A surface that mixes carboxylates with aromatic rings poses a double problem: a binder must cover the rings without stranding the neighbouring charges away from water. Here that surface belongs to a DUF1987 domain-containing protein from an unclassified Pseudomonas, and the binder is a nanobody of 118 residues. All structures and binding outcomes below are computed, not measured.

Target sequence: MDNVYIEATATSPEIDFRFDQNLLSMKGESYPENAAAFYSPIVEQLRTYLAGKEGATITANIALAYFNSSSTKMLFSIFDALDQCAEDGNGIEVNWYYDEEDETIFEFGEELKADFTSIVFNDRPITT

Starting nanobody: QVQLQESGGGLVQAGGSLRLSCAASGSTSSIKETGWYRQAPGKEREFVAAISRRGNTYYADSVKGRFTISRDNAKNTVYLQMNSLKPEDTAVYYCAVIVSFRDGLDYWGQGTQVTVSS

Folding the sequences together gives this model.
Amino acid sequence: MDNVYIEATATSPEIDFRFDQNLLSMKGESYPENAAAFYSPIVEQLRTYLAGKEGATITANIALAYFNSSSTKMLFSIFDALDQCAEDGNGIEVNWYYDEEDETIFEFGEELKADFTSIVFNDRPITT
Amino acid sequence: QVQLQESGGGLVQAGGSLRLSCAASGSTSSIKETGWYRQAPGKEREFVAAISRRGNTYYADSVKGRFTISRDNAKNTVYLQMNSLKPEDTAVYYCAVIVSFRDGLDYWGQGTQVTVSS
Repeated sequence: MDNVYIEATATSPEIDFRFDQNLLSMKGESYPENAAAFYSPIVEQLRTYLAGKEGATITANIALAYFNSSSTKMLFSIFDALDQCAEDGNGIEVNWYYDEEDETIFEFGEELKADFTSIVFNDRPITT
Repeated sequence: QVQLQESGGGLVQAGGSLRLSCAASGSTSSIKETGWYRQAPGKEREFVAAISRRGNTYYADSVKGRFTISRDNAKNTVYLQMNSLKPEDTAVYYCAVIVSFRDGLDYWGQGTQVTVSS
């Protein structure tokens, strides 16, 4: 399975999925004009990578400073795939980075934590 | 629990201007973000602009420099000033607010038609 790297733009985050190292990263801001067009291939590649794994340990580092409504739907799809993988017998650890002054990002993390209970969800506040 | 009323759409010639309004009522203190999306016939809905609770603004590349989003908190109203309109801007424009992120749930207005004639 080839790694996935997508360079950040002003409206879309950097995607750095190092499947050979079980290390997933998303960083930046997310308000692409067409969120489905940006995220759907990424979600498909992620689901293919996760399929059939047992006893793996995977780390996801998520540092999104902003995301619009349509990106939120796609983030739920990503977390659903990770949570299913955890239910299938893997250790999934998510590091959720947020500006401690931005309660909106923290609140979204709390909603993800409530919906996706099989992953290990770490709050990582950042001061800037 | 949040109701949205869009207004300000219409027919305009290319190069013209329109201002859209999105008035929110109900549980407006729970709104985390207000945004504008548009959908042209036969196309998927596209992001246009958003304003966060803290007042930061975000624009799609196709509208940056021509459109301006702003907010009047006293009126619970968000505006989209659209200048230098092009035929490609023709679409139904939707106001949307984020109240809860679960299932990507947000509240949407009914839409207002913008038609830009050449």

Numbering runs sequentially along each chain, not by an antibody scheme. At the start, binder F101 in CDR3 lies against target T72, T104, F108 and E111, while binder K32, R53 and R102 form salt bridges with target E107, E103 and D115, respectively. Binder F47 and Y58 both rest on target Y31.

The model suggests that K to Q at position 32 with F to Y at position 101 leaves affinity far lower than before. Glutamine cannot keep the CDR1 salt bridge to target E107, and tyrosine adds a hydroxyl to the ring beside target F108. No reliable complex emerges, so the new contacts and each mutation's share are unknown.

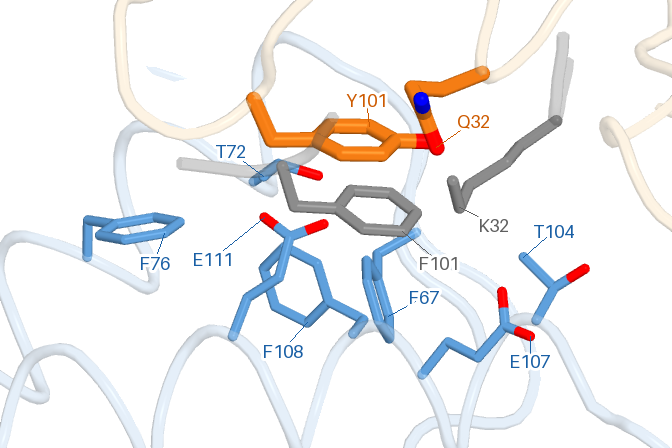
F to Y at position 101 and K to Q at position 32, with old side chains gray, new ones orange, and target residues including E107 and F108 blue. Dashes in these pictures mark polar contacts in a single prediction; some don't hold up in repeat predictions, and the text doesn't count them.

R to H at position 53 with Y to W at position 58 seems to diminish predicted affinity sharply. The original CDR2 arginine pairs with target E103, and the tyrosine lies on target Y31 and Y66. Lost charge or added bulk could be responsible, but the variant cannot be placed with confidence.

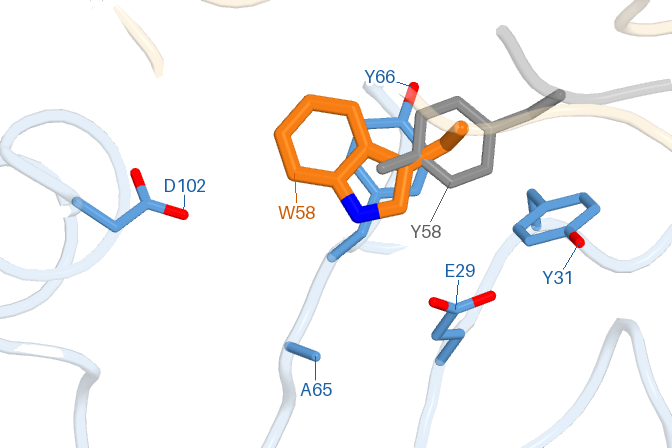
Y to W at position 58, near target Y31, Y66 and D102.

Predicted binding after S to P at position 100 is far worse than that of the starting design. The serine only grazes target E111, and the variant has no dependable pose. Proline restricts the backbone and removes its amide hydrogen, so a distorted CDR3 is a plausible cause.

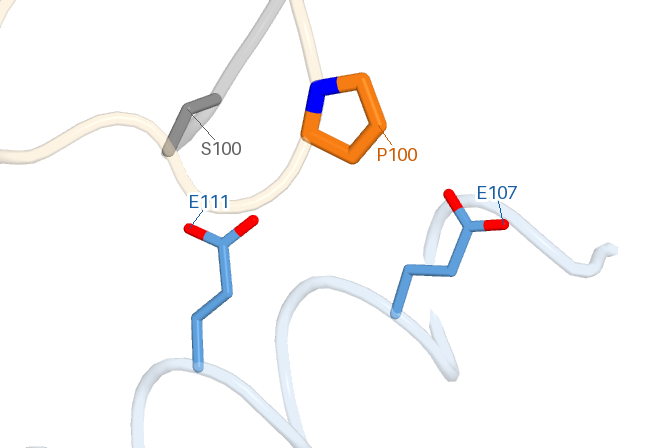
S to P at position 100, laid onto the earlier pose beside target E107 and E111.

Computed for E to P at position 33 with I to R at position 98: much weaker binding. Beforehand, binder E33 in CDR1 hydrogen-bonds to target Y66, and binder I98 in CDR3 touches target S69. Proline cannot make that bond and arginine may be too long, though no trustworthy structure is available to test either idea.

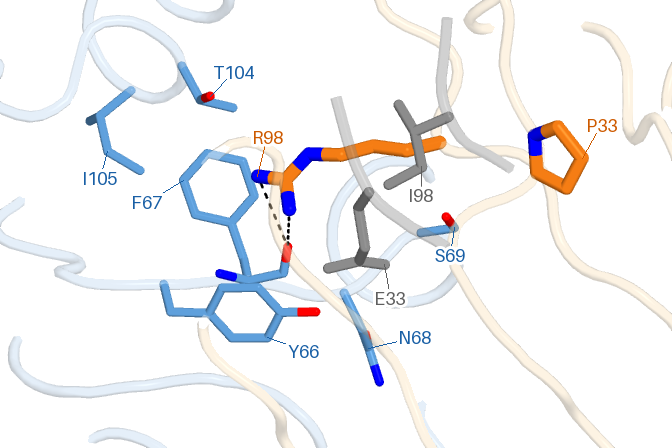
I to R at position 98 and E to P at position 33, near target Y66, N68 and S69.

The model suggests that R to Y at position 54 leaves affinity about where it was. The CDR2 arginine skims target E101 and D102, whereas the tyrosine lies along target E103, T104 and E107 in a shifted pose. Binder S52 gains a hydrogen bond to target T104, but framework R38 and F47 lose their polar links to target E33. Gains and losses may cancel, and the starting design stays.

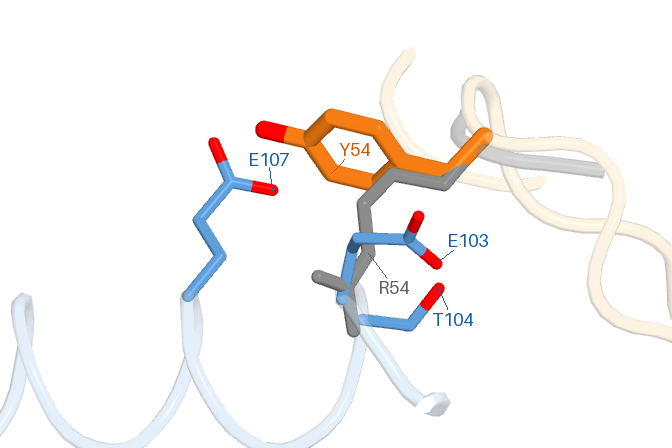
R to Y at position 54, with the old binder laid onto the new pose beside target E103, T104 and E107.

S to T at position 52 seems to enhance predicted affinity. This CDR2 serine has no persistent contact, while threonine reaches target Y66. The added methyl group probably supplies a little nonpolar surface against the ring without sacrificing the hydroxyl. This variant becomes the best design so far, and T52 is carried forward.

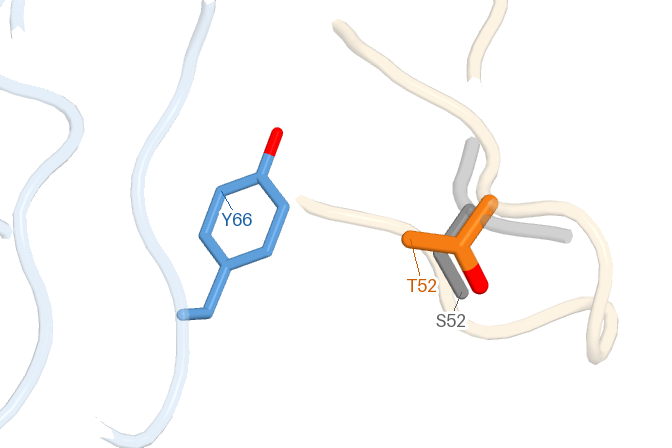
S to T at position 52, beside target Y66.

Modelled binding after F to W at position 101 is worse than that of the best design so far. Tryptophan keeps most of the phenylalanine's partners but misses target F67, which the smaller ring reaches in this design. Hydrogen bonds from binder Y37 to target S69 and from binder S100 to target E111 also disappear, suggesting that the indole fits awkwardly in this pose.

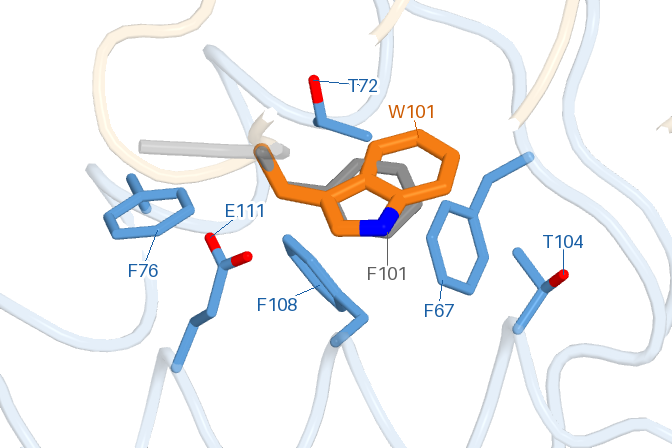
F to W at position 101, among target F67, T72, F108 and E111.

Computed for R to F at position 54, V to A at position 99 and F to W at position 101: weaker binding. Binder F54 only brushes target T104, and position 99 makes no lasting contact in either form. W101 picks up target E107 but loses target F67 and the backbone hydrogen bond to E111. The other mutations apparently fail to offset the tryptophan.

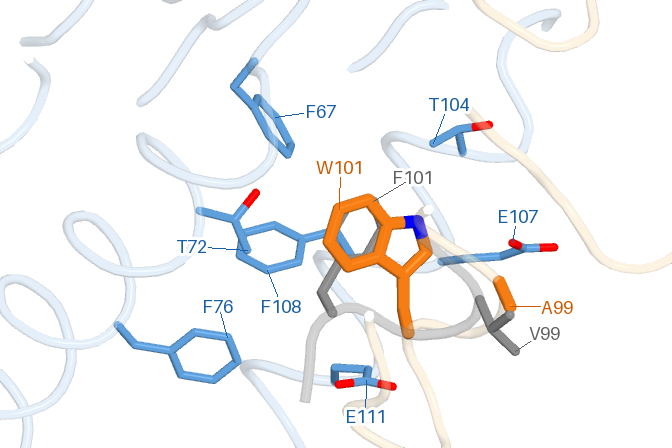
F to W at position 101 and V to A at position 99, with target F67, E107, F108 and E111.

The model suggests that I to D at position 98 with F to W at position 101 leaves affinity essentially unchanged. Aspartate keeps the contact with target S69 and adds a hydrogen bond to it, while W101 settles on target E107, F108 and E111. Binder E33 also gains bonds to target S69, although binder K32 loses its salt bridge. Since tryptophan alone is unfavourable, aspartate appears to compensate. The pair is not adopted.

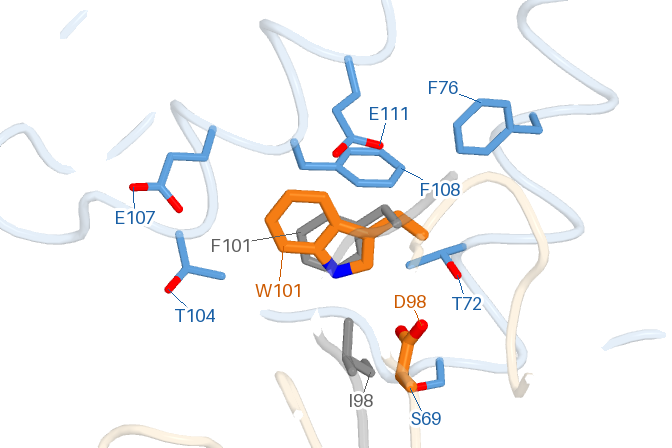
F to W at position 101 and I to D at position 98, near target S69, E107 and F108.

Predicted binding after R to D at position 53 with Y to S at position 59 falls below that of the best design so far. Position 53 trades salt bridges with target E103 and E107 for a glancing contact with T104. Position 59 remains at the fringe of target T11 and Y31. Charge repulsion is a likely explanation, though the mutations are not separated.

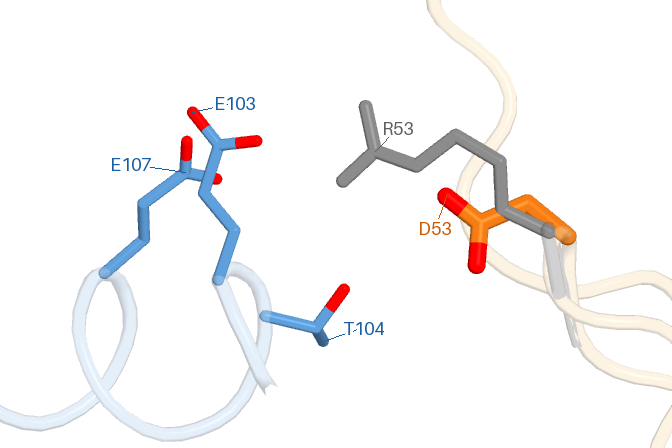
R to D at position 53, near target E103, T104 and E107.

Computed for F to L at position 101 with D to N at position 106: roughly unaltered binding. Leucine retains target F67, T72 and F108, lets go of T104 and reaches L112. Asparagine gives up a CDR3 salt bridge to target K73. An aliphatic side chain thus looks tolerable at position 101, at least in this pairing, but neither mutation is kept.

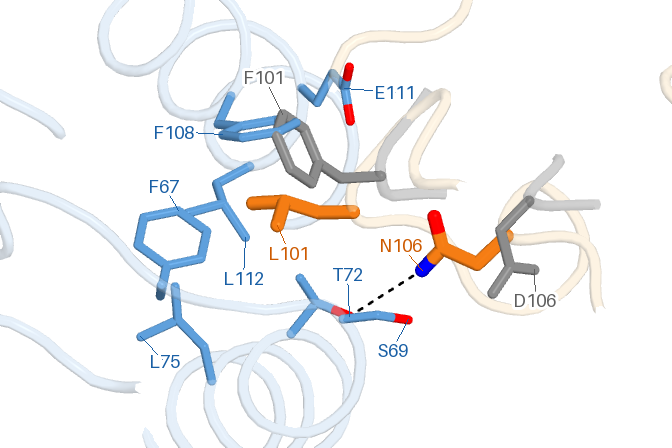
F to L at position 101 and D to N at position 106, with target F67, T72, F108 and L112.

T to M at position 52 with R to H at position 102 seems to diminish modelled affinity. Methionine still touches target Y66 and adds T104. Histidine replaces the salt bridge to target D115 with a hydrogen bond, and binder R53 loses its bridge to target E107. The reduced charge pairing may outweigh the extra packing.

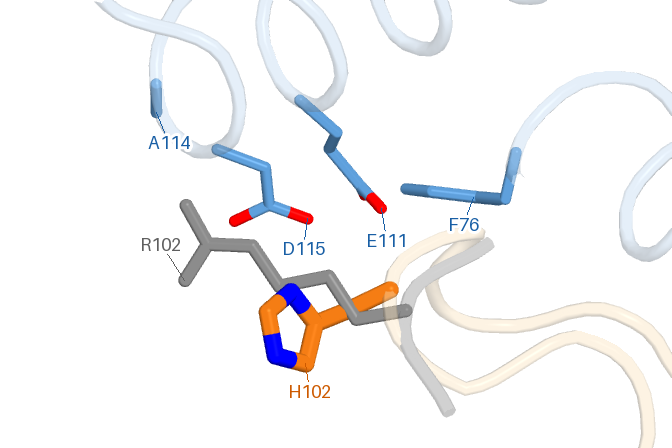
R to H at position 102, near target F76, E111 and D115.

The model suggests that F to Y at position 101, by itself, lowers affinity. The ring loses target F67 and T104 and meets F76 instead, while the backbone bond to target E111 survives. The hydroxyl is probably costly to bury among these largely nonpolar groups, making the ring sit differently.

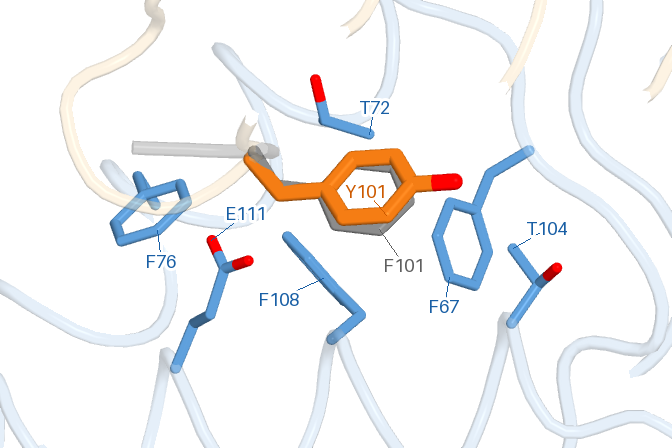
F to Y at position 101, among target F67, F76, T104 and F108.

T to S at position 52 with F to E at position 101 seems to reduce predicted affinity. Serine surrenders the contact with target Y66, undoing the earlier gain. Glutamate packs only against target F108 and brings its charge close to target E111, which plausibly adds repulsion to the loss of hydrophobic contact.

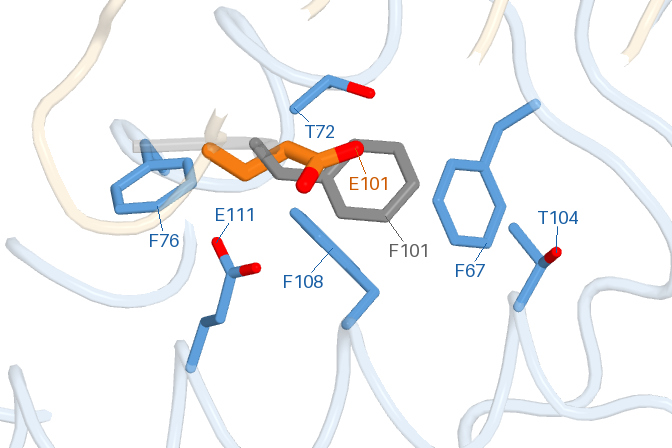
F to E at position 101, near target F108 and E111.

Computed binding after E to P at position 33 with F to Y at position 101 is far worse than that of the best design so far. Proline removes the side chain that bonds to target Y66, and no credible pose is found. Tyrosine alone costs less, so the proline probably adds damage of its own.

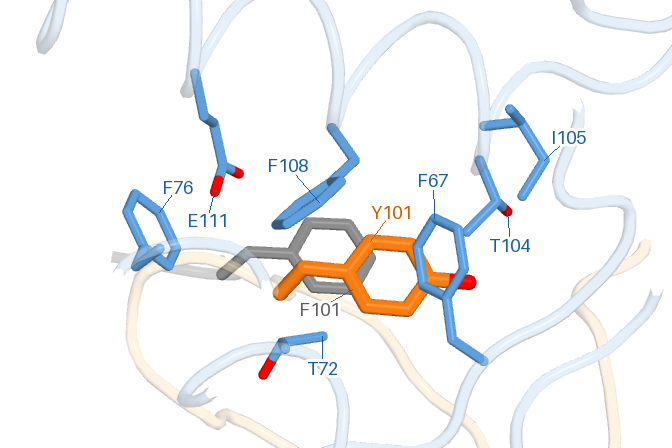
F to Y at position 101, with target F67, T72, I105 and F108.

Computed for K to R at position 32: weaker binding. Lysine touches target T104 and pairs with E107. Arginine pairs with both target E107 and E111 but leaves T104, and binder Y37 loses its bond to the backbone of target S69. An extra salt bridge apparently need not pay for a disturbed fit elsewhere.

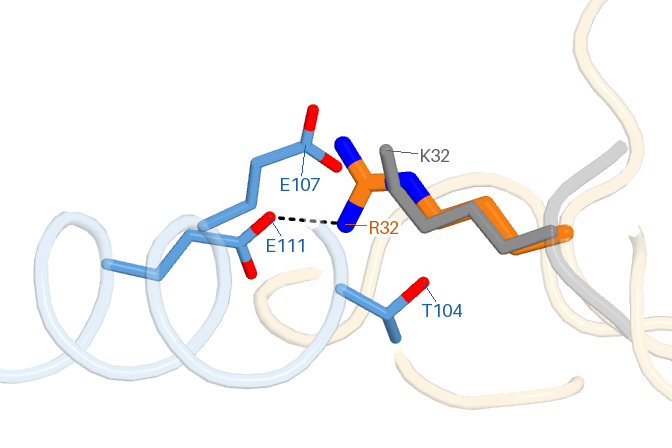
K to R at position 32, near target T104, E107 and E111.

The model suggests that R to S at position 53, R to F at position 54 and F to W at position 101 together raise affinity. The pose shifts, and S53 abandons the arginine's salt bridges while F54 lies along target E103, T104 and E107. W101 contacts target T104, E107, F108 and E111, and its backbone now bonds to target T72. Binder K32 switches from target E107 to E111.

Both rings also occur in the unfavourable variant with R53 and A99. Shortening residue 53 may free the helix surface for F54, but position 99 differs too, so the cause is not isolated. All three mutations are carried forward.

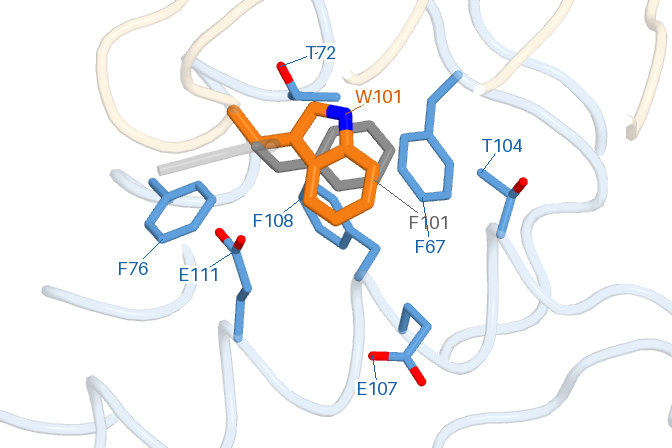
F to W at position 101, among target T72, T104, E107, F108 and E111.

T to I at position 28 with I to D at position 98 seems to enhance predicted affinity. Position 28 in CDR1 has no stable target contact before or after. Aspartate adds a hydrogen bond to target S69, as in its earlier pairing with W101, making it the likelier contributor, although an indirect effect of I28 remains possible. Both are kept.

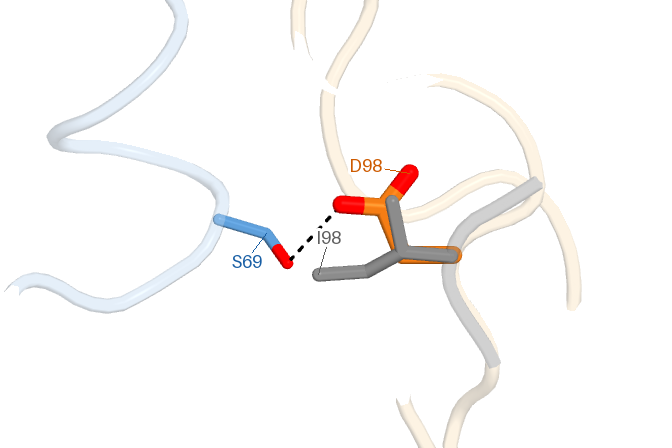
I to D at position 98, beside target S69.

This variant is the best overall and is predicted to bind far better than the start. It carries I28, T52, S53, F54, D98 and W101.

Final nanobody: QVQLQESGGGLVQAGGSLRLSCAASGSISSIKETGWYRQAPGKEREFVAAITSFGNTYYADSVKGRFTISRDNAKNTVYLQMNSLKPEDTAVYYCAVDVSWRDGLDYWGQGTQVTVSS

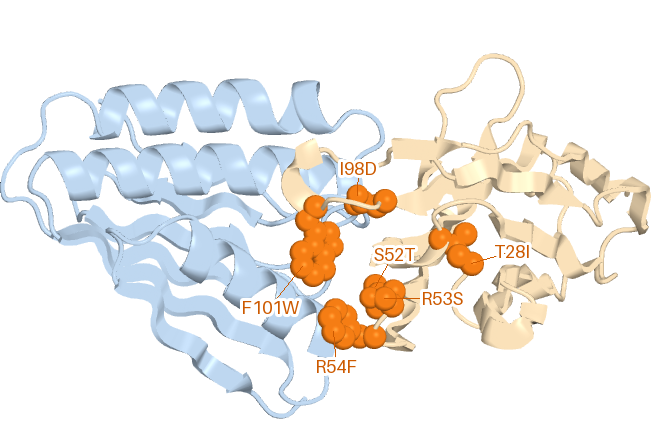
The final complex, with the target pale blue, the binder pale orange and the side chains that differ from the start as orange spheres.

For this target, the predictions favor a hydrophobic side chain at binder position 101 against target F108. Phenylalanine suits the original pose, while tryptophan is part of a gain when accompanied by a small residue at 53 and a ring at 54 that covers target E103, T104 and E107. They also favor compact polar residues: threonine at 52, which finally bonds to target T104, and aspartate at 98 facing target S69. The final model retains binder R102 against target D115, with binder E33, F47 and Y58 around target Y66.

The predictions discourage proline at binder positions 33 and 100, tyrosine at 101 and arginine at 32. Less certainly, they discourage acids at 53 or 101, beside the target's glutamates. Acidic as this site is, they favor close packing over simply adding salt bridges, with each mutation judged in the company of the others.